User: The target is a DUF6950 domain-containing protein from Paracoccus, possibly just one domain of it: MITPLYAELNRWRITPWEWGCMDCVLSLADWCVAQGWADPMEDVRMTYHDRSSCQRETGFLRDPLGITSRCFEDVACLPPVGEAAPGDIAILSFGPYQHFGAIWTGKNGWASKDEGGVTFYDARLVPQVLRIWGVGYAP

The starting design is a 67-residue minibinder: QSSEFREMVKSMTIDEKFKARREINTAIVAAIEADDPKSRELIKELLKLYDILNEAINKQLEKEFEQ

The predicted pose of the binder on its target:
């Protein structure tokens, strides 16, 4: 018995990391589309291919909320929320230049697409959650 | 222990540091799930390593962006 959320996480696990195609933020955009939203990252996909070009083209590494608030809030119209429900997405921060996208699973904490597949972070291990957007996921 | 790990971390590339942190994070989550006395002691040690890696990653990224 697998939910749509865990089916998505399994897809993340087996899909290779590729800057600008399948990374910690584009995986969130793919999830939003799967849940019926307009593609938040339509204009961003395929515009970068490594860490350096990602920063140059999007500014994400220094100012993740600049690009992601525009994409998730203005393009896709997802609502910011104060508390995550399962399936909601967020930007997590581990320091000034350490930001990444993640999805809230509930029981298993935050799940993030990375170069090794998917990593789960217990909420207590996350120093800061910069912003959460409601996806309206109903398992 | 910690000093040995700090020395090992100095020789890691940024990608190796991220990989190590992911592995330590996964071990912490598993130990939390196991919830026994040995696992609770392990969590304390793993958190020390986790903090060392986070500090090293932040320092390396800060240097990269200080151009």
């Amino acid at each position: 018995m697998i939910t749509p959320l865990y089916a998505e996480l399994n897809r993340w696990r087996i899909t290779p990391w590729e800057w600008g195609c399948m990374d910690c933020v584009l995986s969130l955009a793919d999830w939003c589309v799967a849940q019926g939203w307009a593609d938040p990252m339509e204009d961003v996909r395929m515009t970068y291919h490594d860490r350096s070009s990602c920063q140059r083209e999007t500014g994400f590494l220094r100012d993740p909320l600049g690009i992601t608030s525009r994409c998730f809030e203005d393009v896709a119209c997802l609502p910011p929320v104060g508390e995550a429900a399962p399936g909601d997405i967020a930007i997590l921060s581990f320091g000034p230049y350490q930001h990444f996208g993640a999805i809230w699973t509930g029981k298993n904490g935050w799940a993030s697409k990375d170069e090794g597949g998917v990593t789960f972070y217990d909420a207590r291990l996350v120093p800061q959650v910069l912003r959460i957007w409601g996806v309206g996921y109903a398992p | 222990q910690s000093s040995e790990f700090r020395e090992m971390v100095k020789s890691m590339t940024i990608d190796e540091k991220f990989k190590a942190r992911r592995e330590i994070n996964t071990a912490i989550v598993a130990a939390i799930e196991a919830d026994d006395p040995k696992s609770r002691e392990l969590i304390k040690e793993l958190l020390k390593l986790y903090d060392i890696l986070n500090e090293a990653i932040n320092k390396q990224l800060e240097k990269e962006f200080e151009q």

Where does it sit?

Model: The target's site includes strand residues F94, Q98, F100 and T119 to Y121, flanked by Y97 in a loop and L125 in a helix. The binder covers it with its second and third helices. All structures and binding outcomes here are computed, not measured.

User: What does the binder swap F18L do?

Model: It is predicted to be tolerated, with no real change. F18, on helix 2, only grazes target R51 and Q98, and leucine still grazes R51, so little seems lost. The starting design remains the current lead.

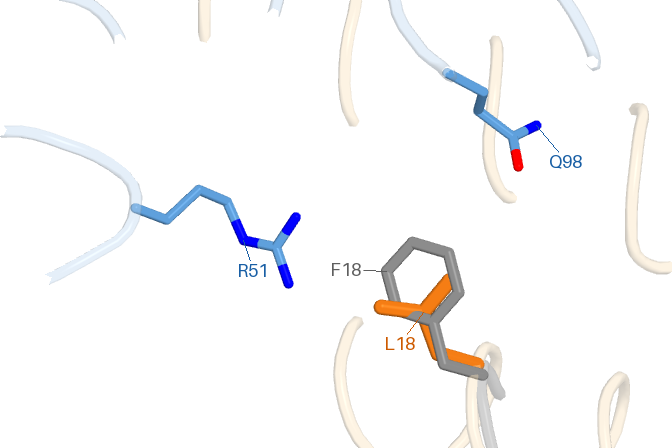
F18L beside target R51 and Q98, with the old side chain gray, the new one orange and target residues blue. These views use one predicted model apiece and draw its polar contacts as dashes; the description keeps to bonds found in a majority of the models.

User: And I57F?

Model: This variant ranks worse. I57, on helix 3, rests against target Q98, and with phenylalanine the binder cannot be placed reliably. The ring may not fit there.

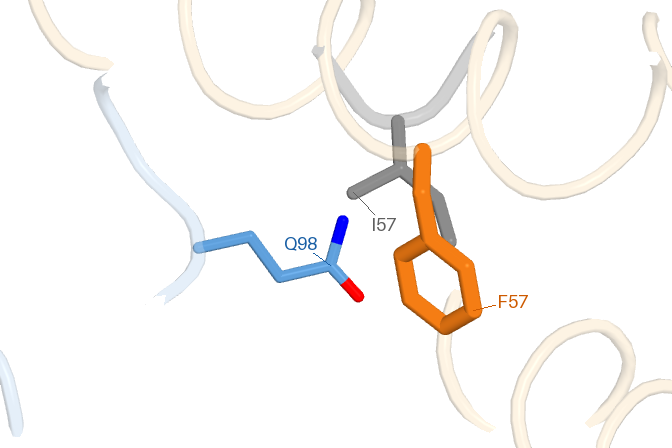
I57F beside target Q98.

User: What about I32E+E62A?

Model: It is expected to be a weaker binder. I32 lightly touches target D122 and R124, and E62 lies against target Y97. The variant's pose is uncertain, so repulsion between E32 and D122 is only one possible cause.

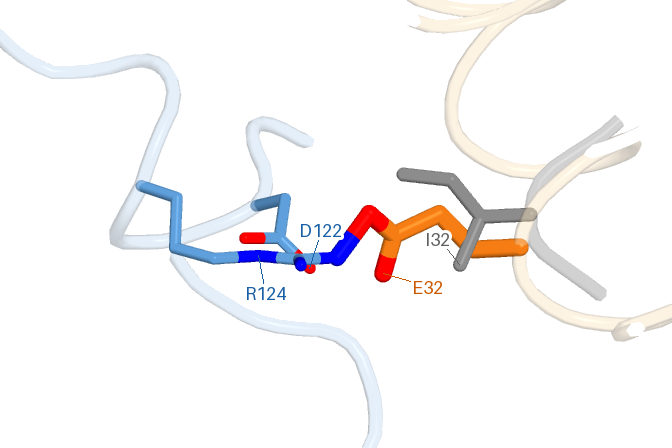
I32E near target D122 and R124.

User: How does F18I+I57V fare?

Model: It is predicted to bind worse, and has no dependable pose. Both original residues lie near target Q98. Smaller side chains may cover it less well, but their effects cannot be separated.

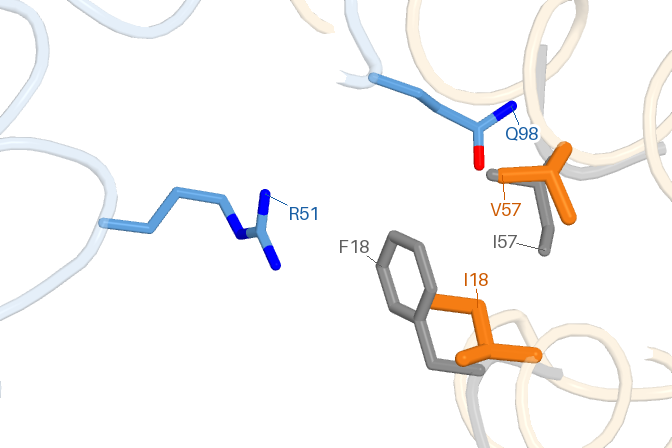
F18I+I57V with target R51 and Q98.

User: What happens with I32W+E62K?

Model: The pair ranks far better and becomes the current lead. Where isoleucine hardly reached, W32 on helix 2 lies against target D122, R124 and L125. K62 keeps the contact with target Y97, and binder Y50 gains a hydrogen bond to the L125 backbone. The broad indole ring plausibly explains the gain, though lysine may contribute.

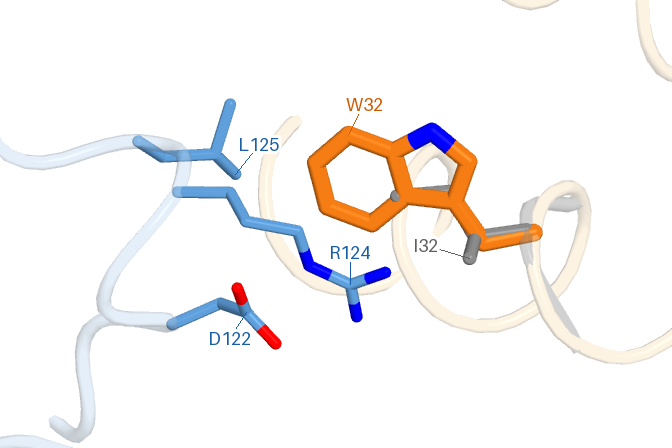
I32W with target D122, R124 and L125, the old binder laid onto the new pose.

User: On that lead, what about R21M+R22H+W32E?

Model: It is predicted to be very damaging, leaving no reliable pose. In the lead, R21 touches target F94 and hydrogen-bonds to Q98, while R22 forms a salt bridge with target D114. Both arginines go along with the tryptophan, so no one swap can be blamed.

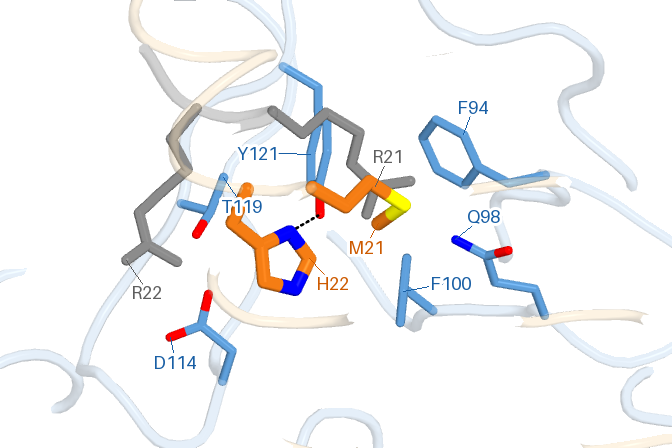
R21M+R22H near target F94, Q98 and D114.

User: And R21E+R22S?

Model: This ranks far worse, and its placement is uncertain even with W32 present. Replacing two positive charges with an acid and a serine may suit the area around target D114 and E115 poorly.

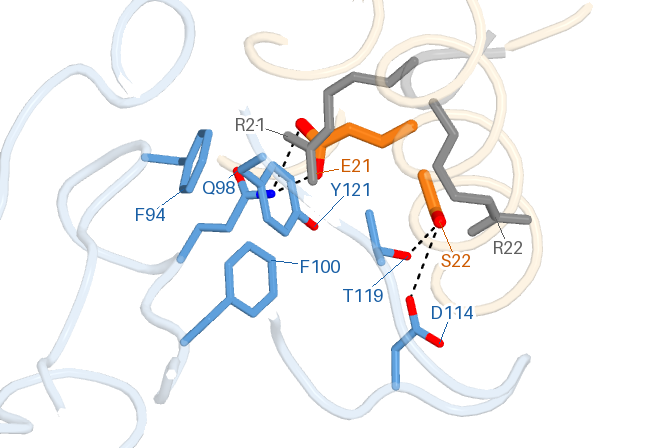
R21E+R22S near target F94, Q98 and D114.

User: What does V29N do?

Model: It is expected to be a much stronger binder and becomes the current lead. Valine, on helix 2, only brushes target D122, whereas asparagine hydrogen-bonds to the backbone of target F120. The amide probably satisfies an exposed strand backbone group, which valine cannot do. Binder F18 and R21 also settle against target F100.

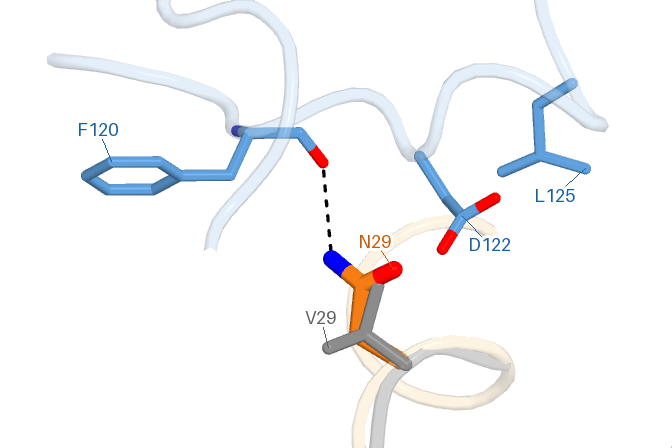
V29N with target F120, D122 and L125, the old binder laid onto the new pose.

User: How about W32T+E66I?

Model: It is predicted to bind far worse. Threonine loses tryptophan's contacts with target D122, R124 and L125. I66 reaches target Y97, unlike the glutamate, but binder F65 loses that contact. Losing the large ring is the likelier cause.

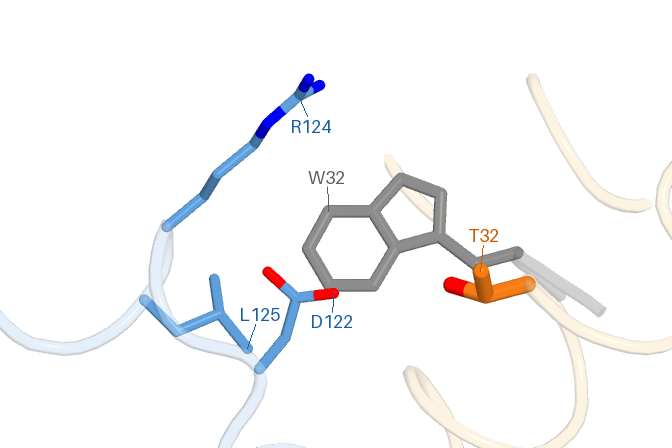
W32T near target D122, R124 and L125.

User: And Y50M+F65L?

Model: The ranking is about the same, so the lead stays. On helix 3, methionine gives up tyrosine's contacts with target F94 and L125. L65 still fits against target Q55, L61 and Y97, suggesting that this patch does not need an aromatic partner.

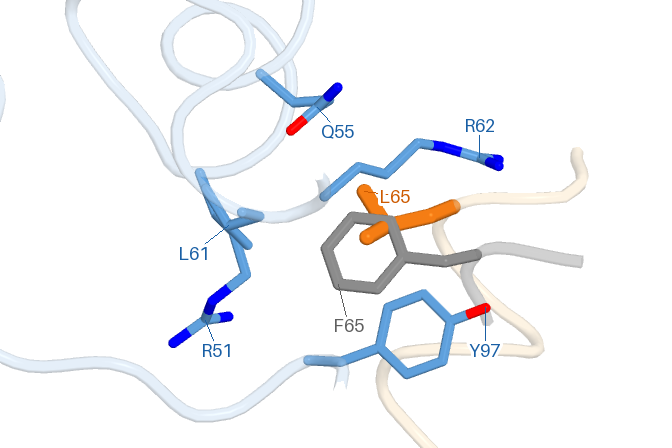
F65L among target Q55, L61, R62 and Y97.

User: What about R21H+R22T+F65I?

Model: These swaps are predicted to be tolerated but are not carried forward. H21 trades target Q98 and F100 for F94 and Y121, T22 touches target T119 instead of D114, and I65 keeps phenylalanine's packing partners. Neither arginine appears indispensable here.

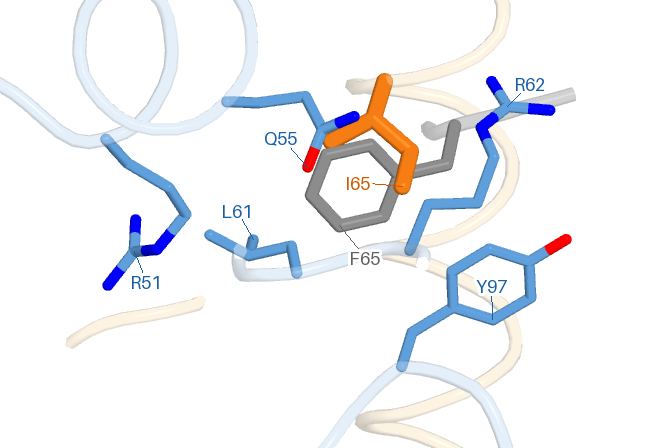
F65I among target Q55, L61, R62 and Y97.

User: How does N25Y+K62R do?

Model: It ranks far worse, with no trustworthy pose. N25, on helix 2, tucks against target T119 and Y121 and hydrogen-bonds to the F120 backbone. Tyrosine may be too bulky there, whereas K62R, beside target Y97, is chemically milder.

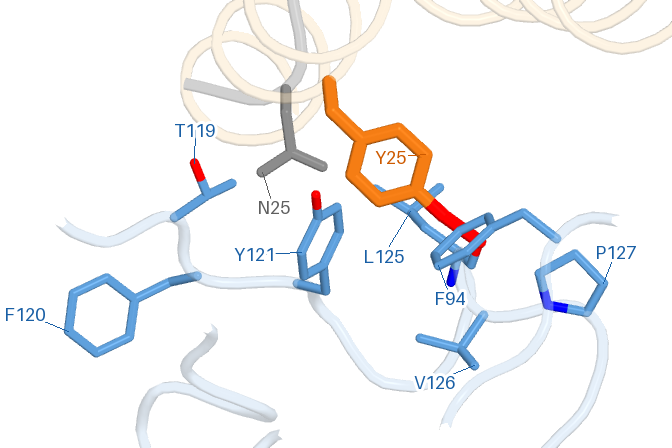
N25Y near target T119, F120 and Y121.

User: And N25E+F65L?

Model: This is expected to be a much weaker binder. E25 leaves target F120 for the D122 backbone and L125, while L65 keeps its patch. Since F65L is tolerated alongside Y50M, suspicion falls on the longer, charged glutamate.

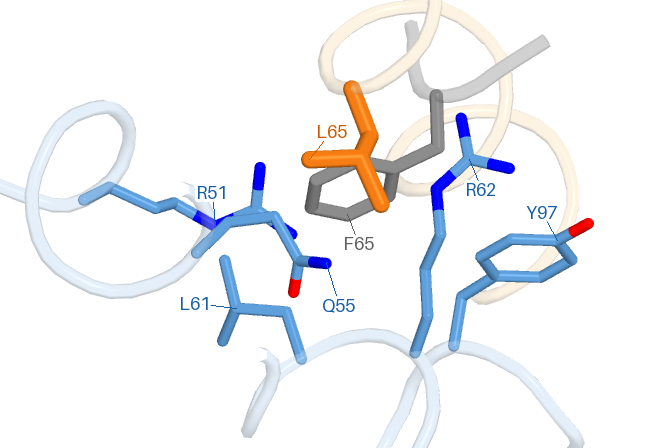
F65L beside target Q55, L61, R62 and Y97.

User: What of N25F+F65T?

Model: The combination is predicted to be highly damaging, and the binder's position becomes unclear. Phenylalanine may crowd the target strand at F120, and threonine offers less nonpolar surface to target L61 and Y97. Either could matter.

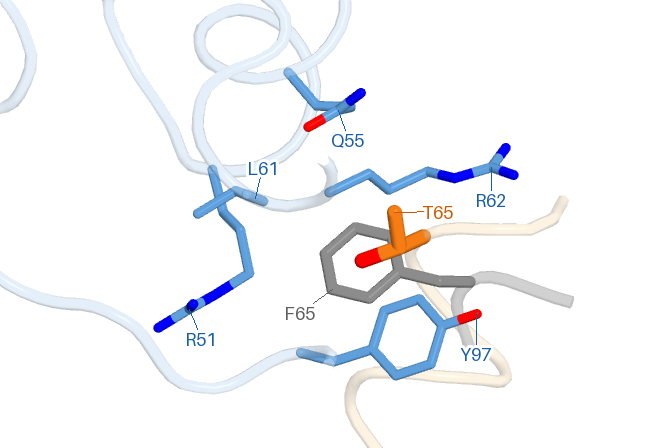
F65T beside target Q55, L61, R62 and Y97.

User: What happens with F18Y+R22E+L47I?

Model: It is predicted to bind much worse. Y18 loses phenylalanine's close fit against target Q98 and F100, E22 moves from target D114 to T119, and binder N25 loses its backbone hydrogen bond. Position 47 only skims target L125 either way. Repulsion between E22 and D114 may contribute.

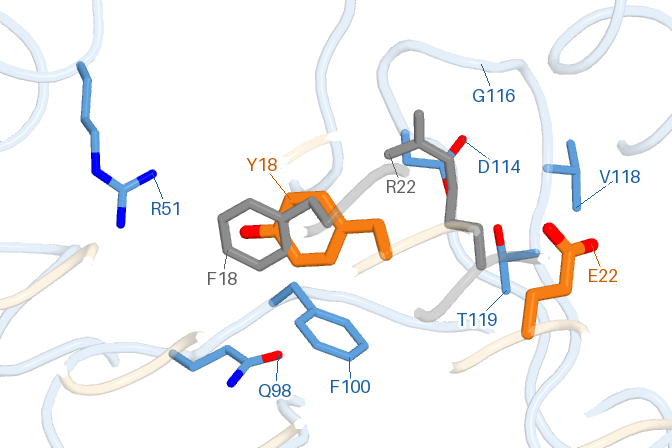
F18Y+R22E near target Q98, F100, D114 and T119.

User: And R22Y+N25S?

Model: It ranks about level with the lead, which stays. Y22 leans on target T119 instead of D114, and serine gives up the bond to target F120. New hydrogen bonds from binder Y50 and N54 to the target backbone may compensate. Position 25 seems to accept shrinking more readily than growth.

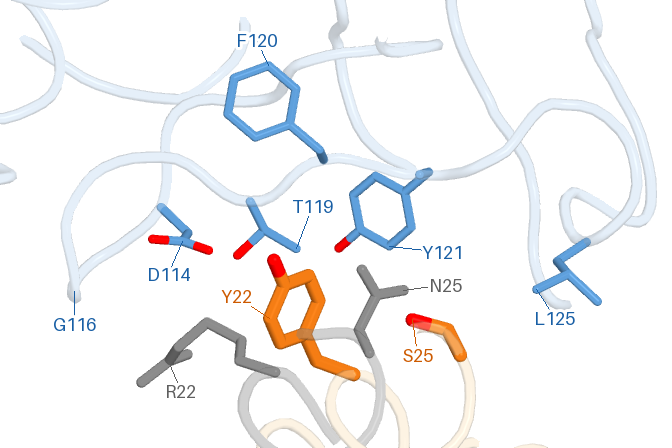
R22Y+N25S near target D114, T119 and F120.

User: How about R21F+N54I+F65L?

Model: It is predicted to be advantageous and becomes the current lead. F21 gives up arginine's hydrogen bond to target Q98 and nestles among target F94, F100 and Y121. I54 presses on F94, which asparagine only grazed. L65 holds its patch, and binder N58 gains a hydrogen bond to the target Y97 backbone. Nonpolar cover for the aromatic cluster is a plausible reason, though no swap is isolated.

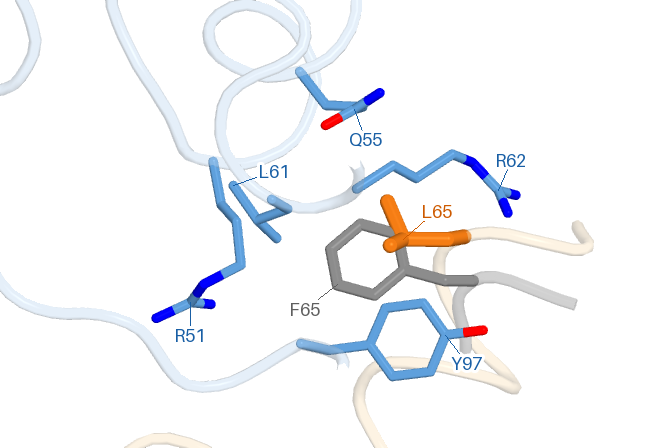
F65L with target Q55, L61, R62 and Y97.

User: What does A34E+K38G+Q60S do?

Model: Predicted binding is essentially unchanged, and the lead stays. None of these positions steadily contacts the target before or after. A salt bridge appears between binder E64 and target R51, without evident benefit.

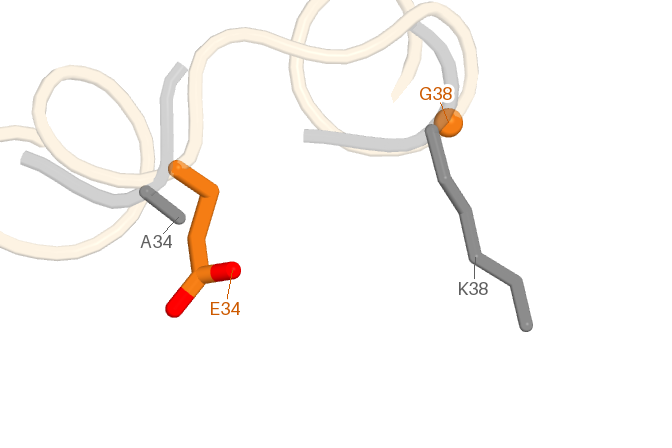
A34E+K38G, with no target residue close enough to draw.

User: And R40E?

Model: It ranks about the same and is not kept. Neither side chain at this helix 3 position engages the target, which probably explains why reversing the charge matters so little.

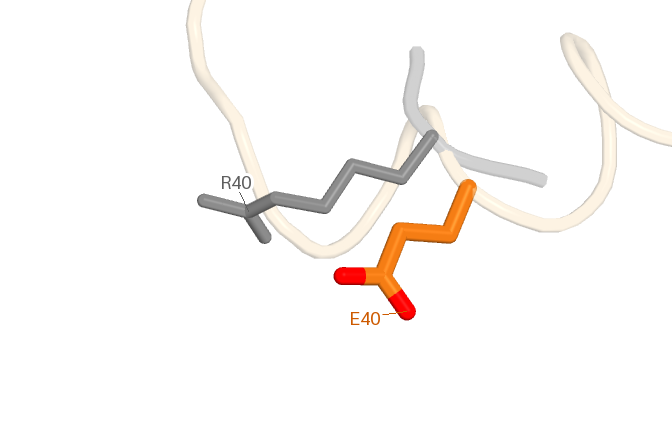
R40E, with no target residue close enough to draw.

User: Which design is best overall?

Model: The one carrying R21F+V29N+I32W+N54I+E62K+F65L. It ranks far better than the start, and its interface is predicted with confidence.

Its sequence is: QSSEFREMVKSMTIDEKFKAFREINTAINAAWEADDPKSRELIKELLKLYDILIEAINKQLKKELEQ

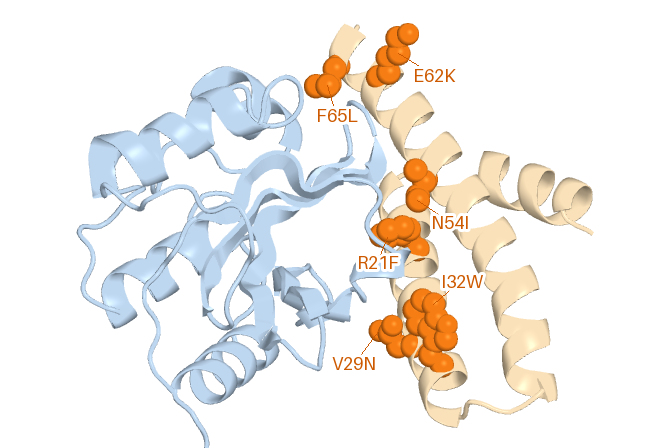
The final complex, with the target pale blue, the binder pale orange and side chains that differ from the start as orange spheres.

User: What does this target want from a binder?

Model: On helix 2, the predictions favor asparagine at 29, bonding to the target F120 backbone, which is the only gain traced to a single swap. They also favor a broad ring at 32 against target D122, R124 and L125, and a small polar residue at 25. Nonpolar side chains at 21 and 54, together with F18, cover the target's aromatic cluster, although the evidence for 21, 25, 32 and 54 comes from combined swaps.

Along helix 3, the favored design keeps I57 against target Q98 and N58 hydrogen-bonding to the target backbone. Position 65 accepts leucine, isoleucine or phenylalanine against target L61 and Y97.

The poorer variants suggest avoiding aromatics or glutamate at 25, glutamate or threonine at 32, acids at 21 or 22, and phenylalanine at 57. The swaps at 34, 38, 40 and 60, away from the interface, make little predicted difference.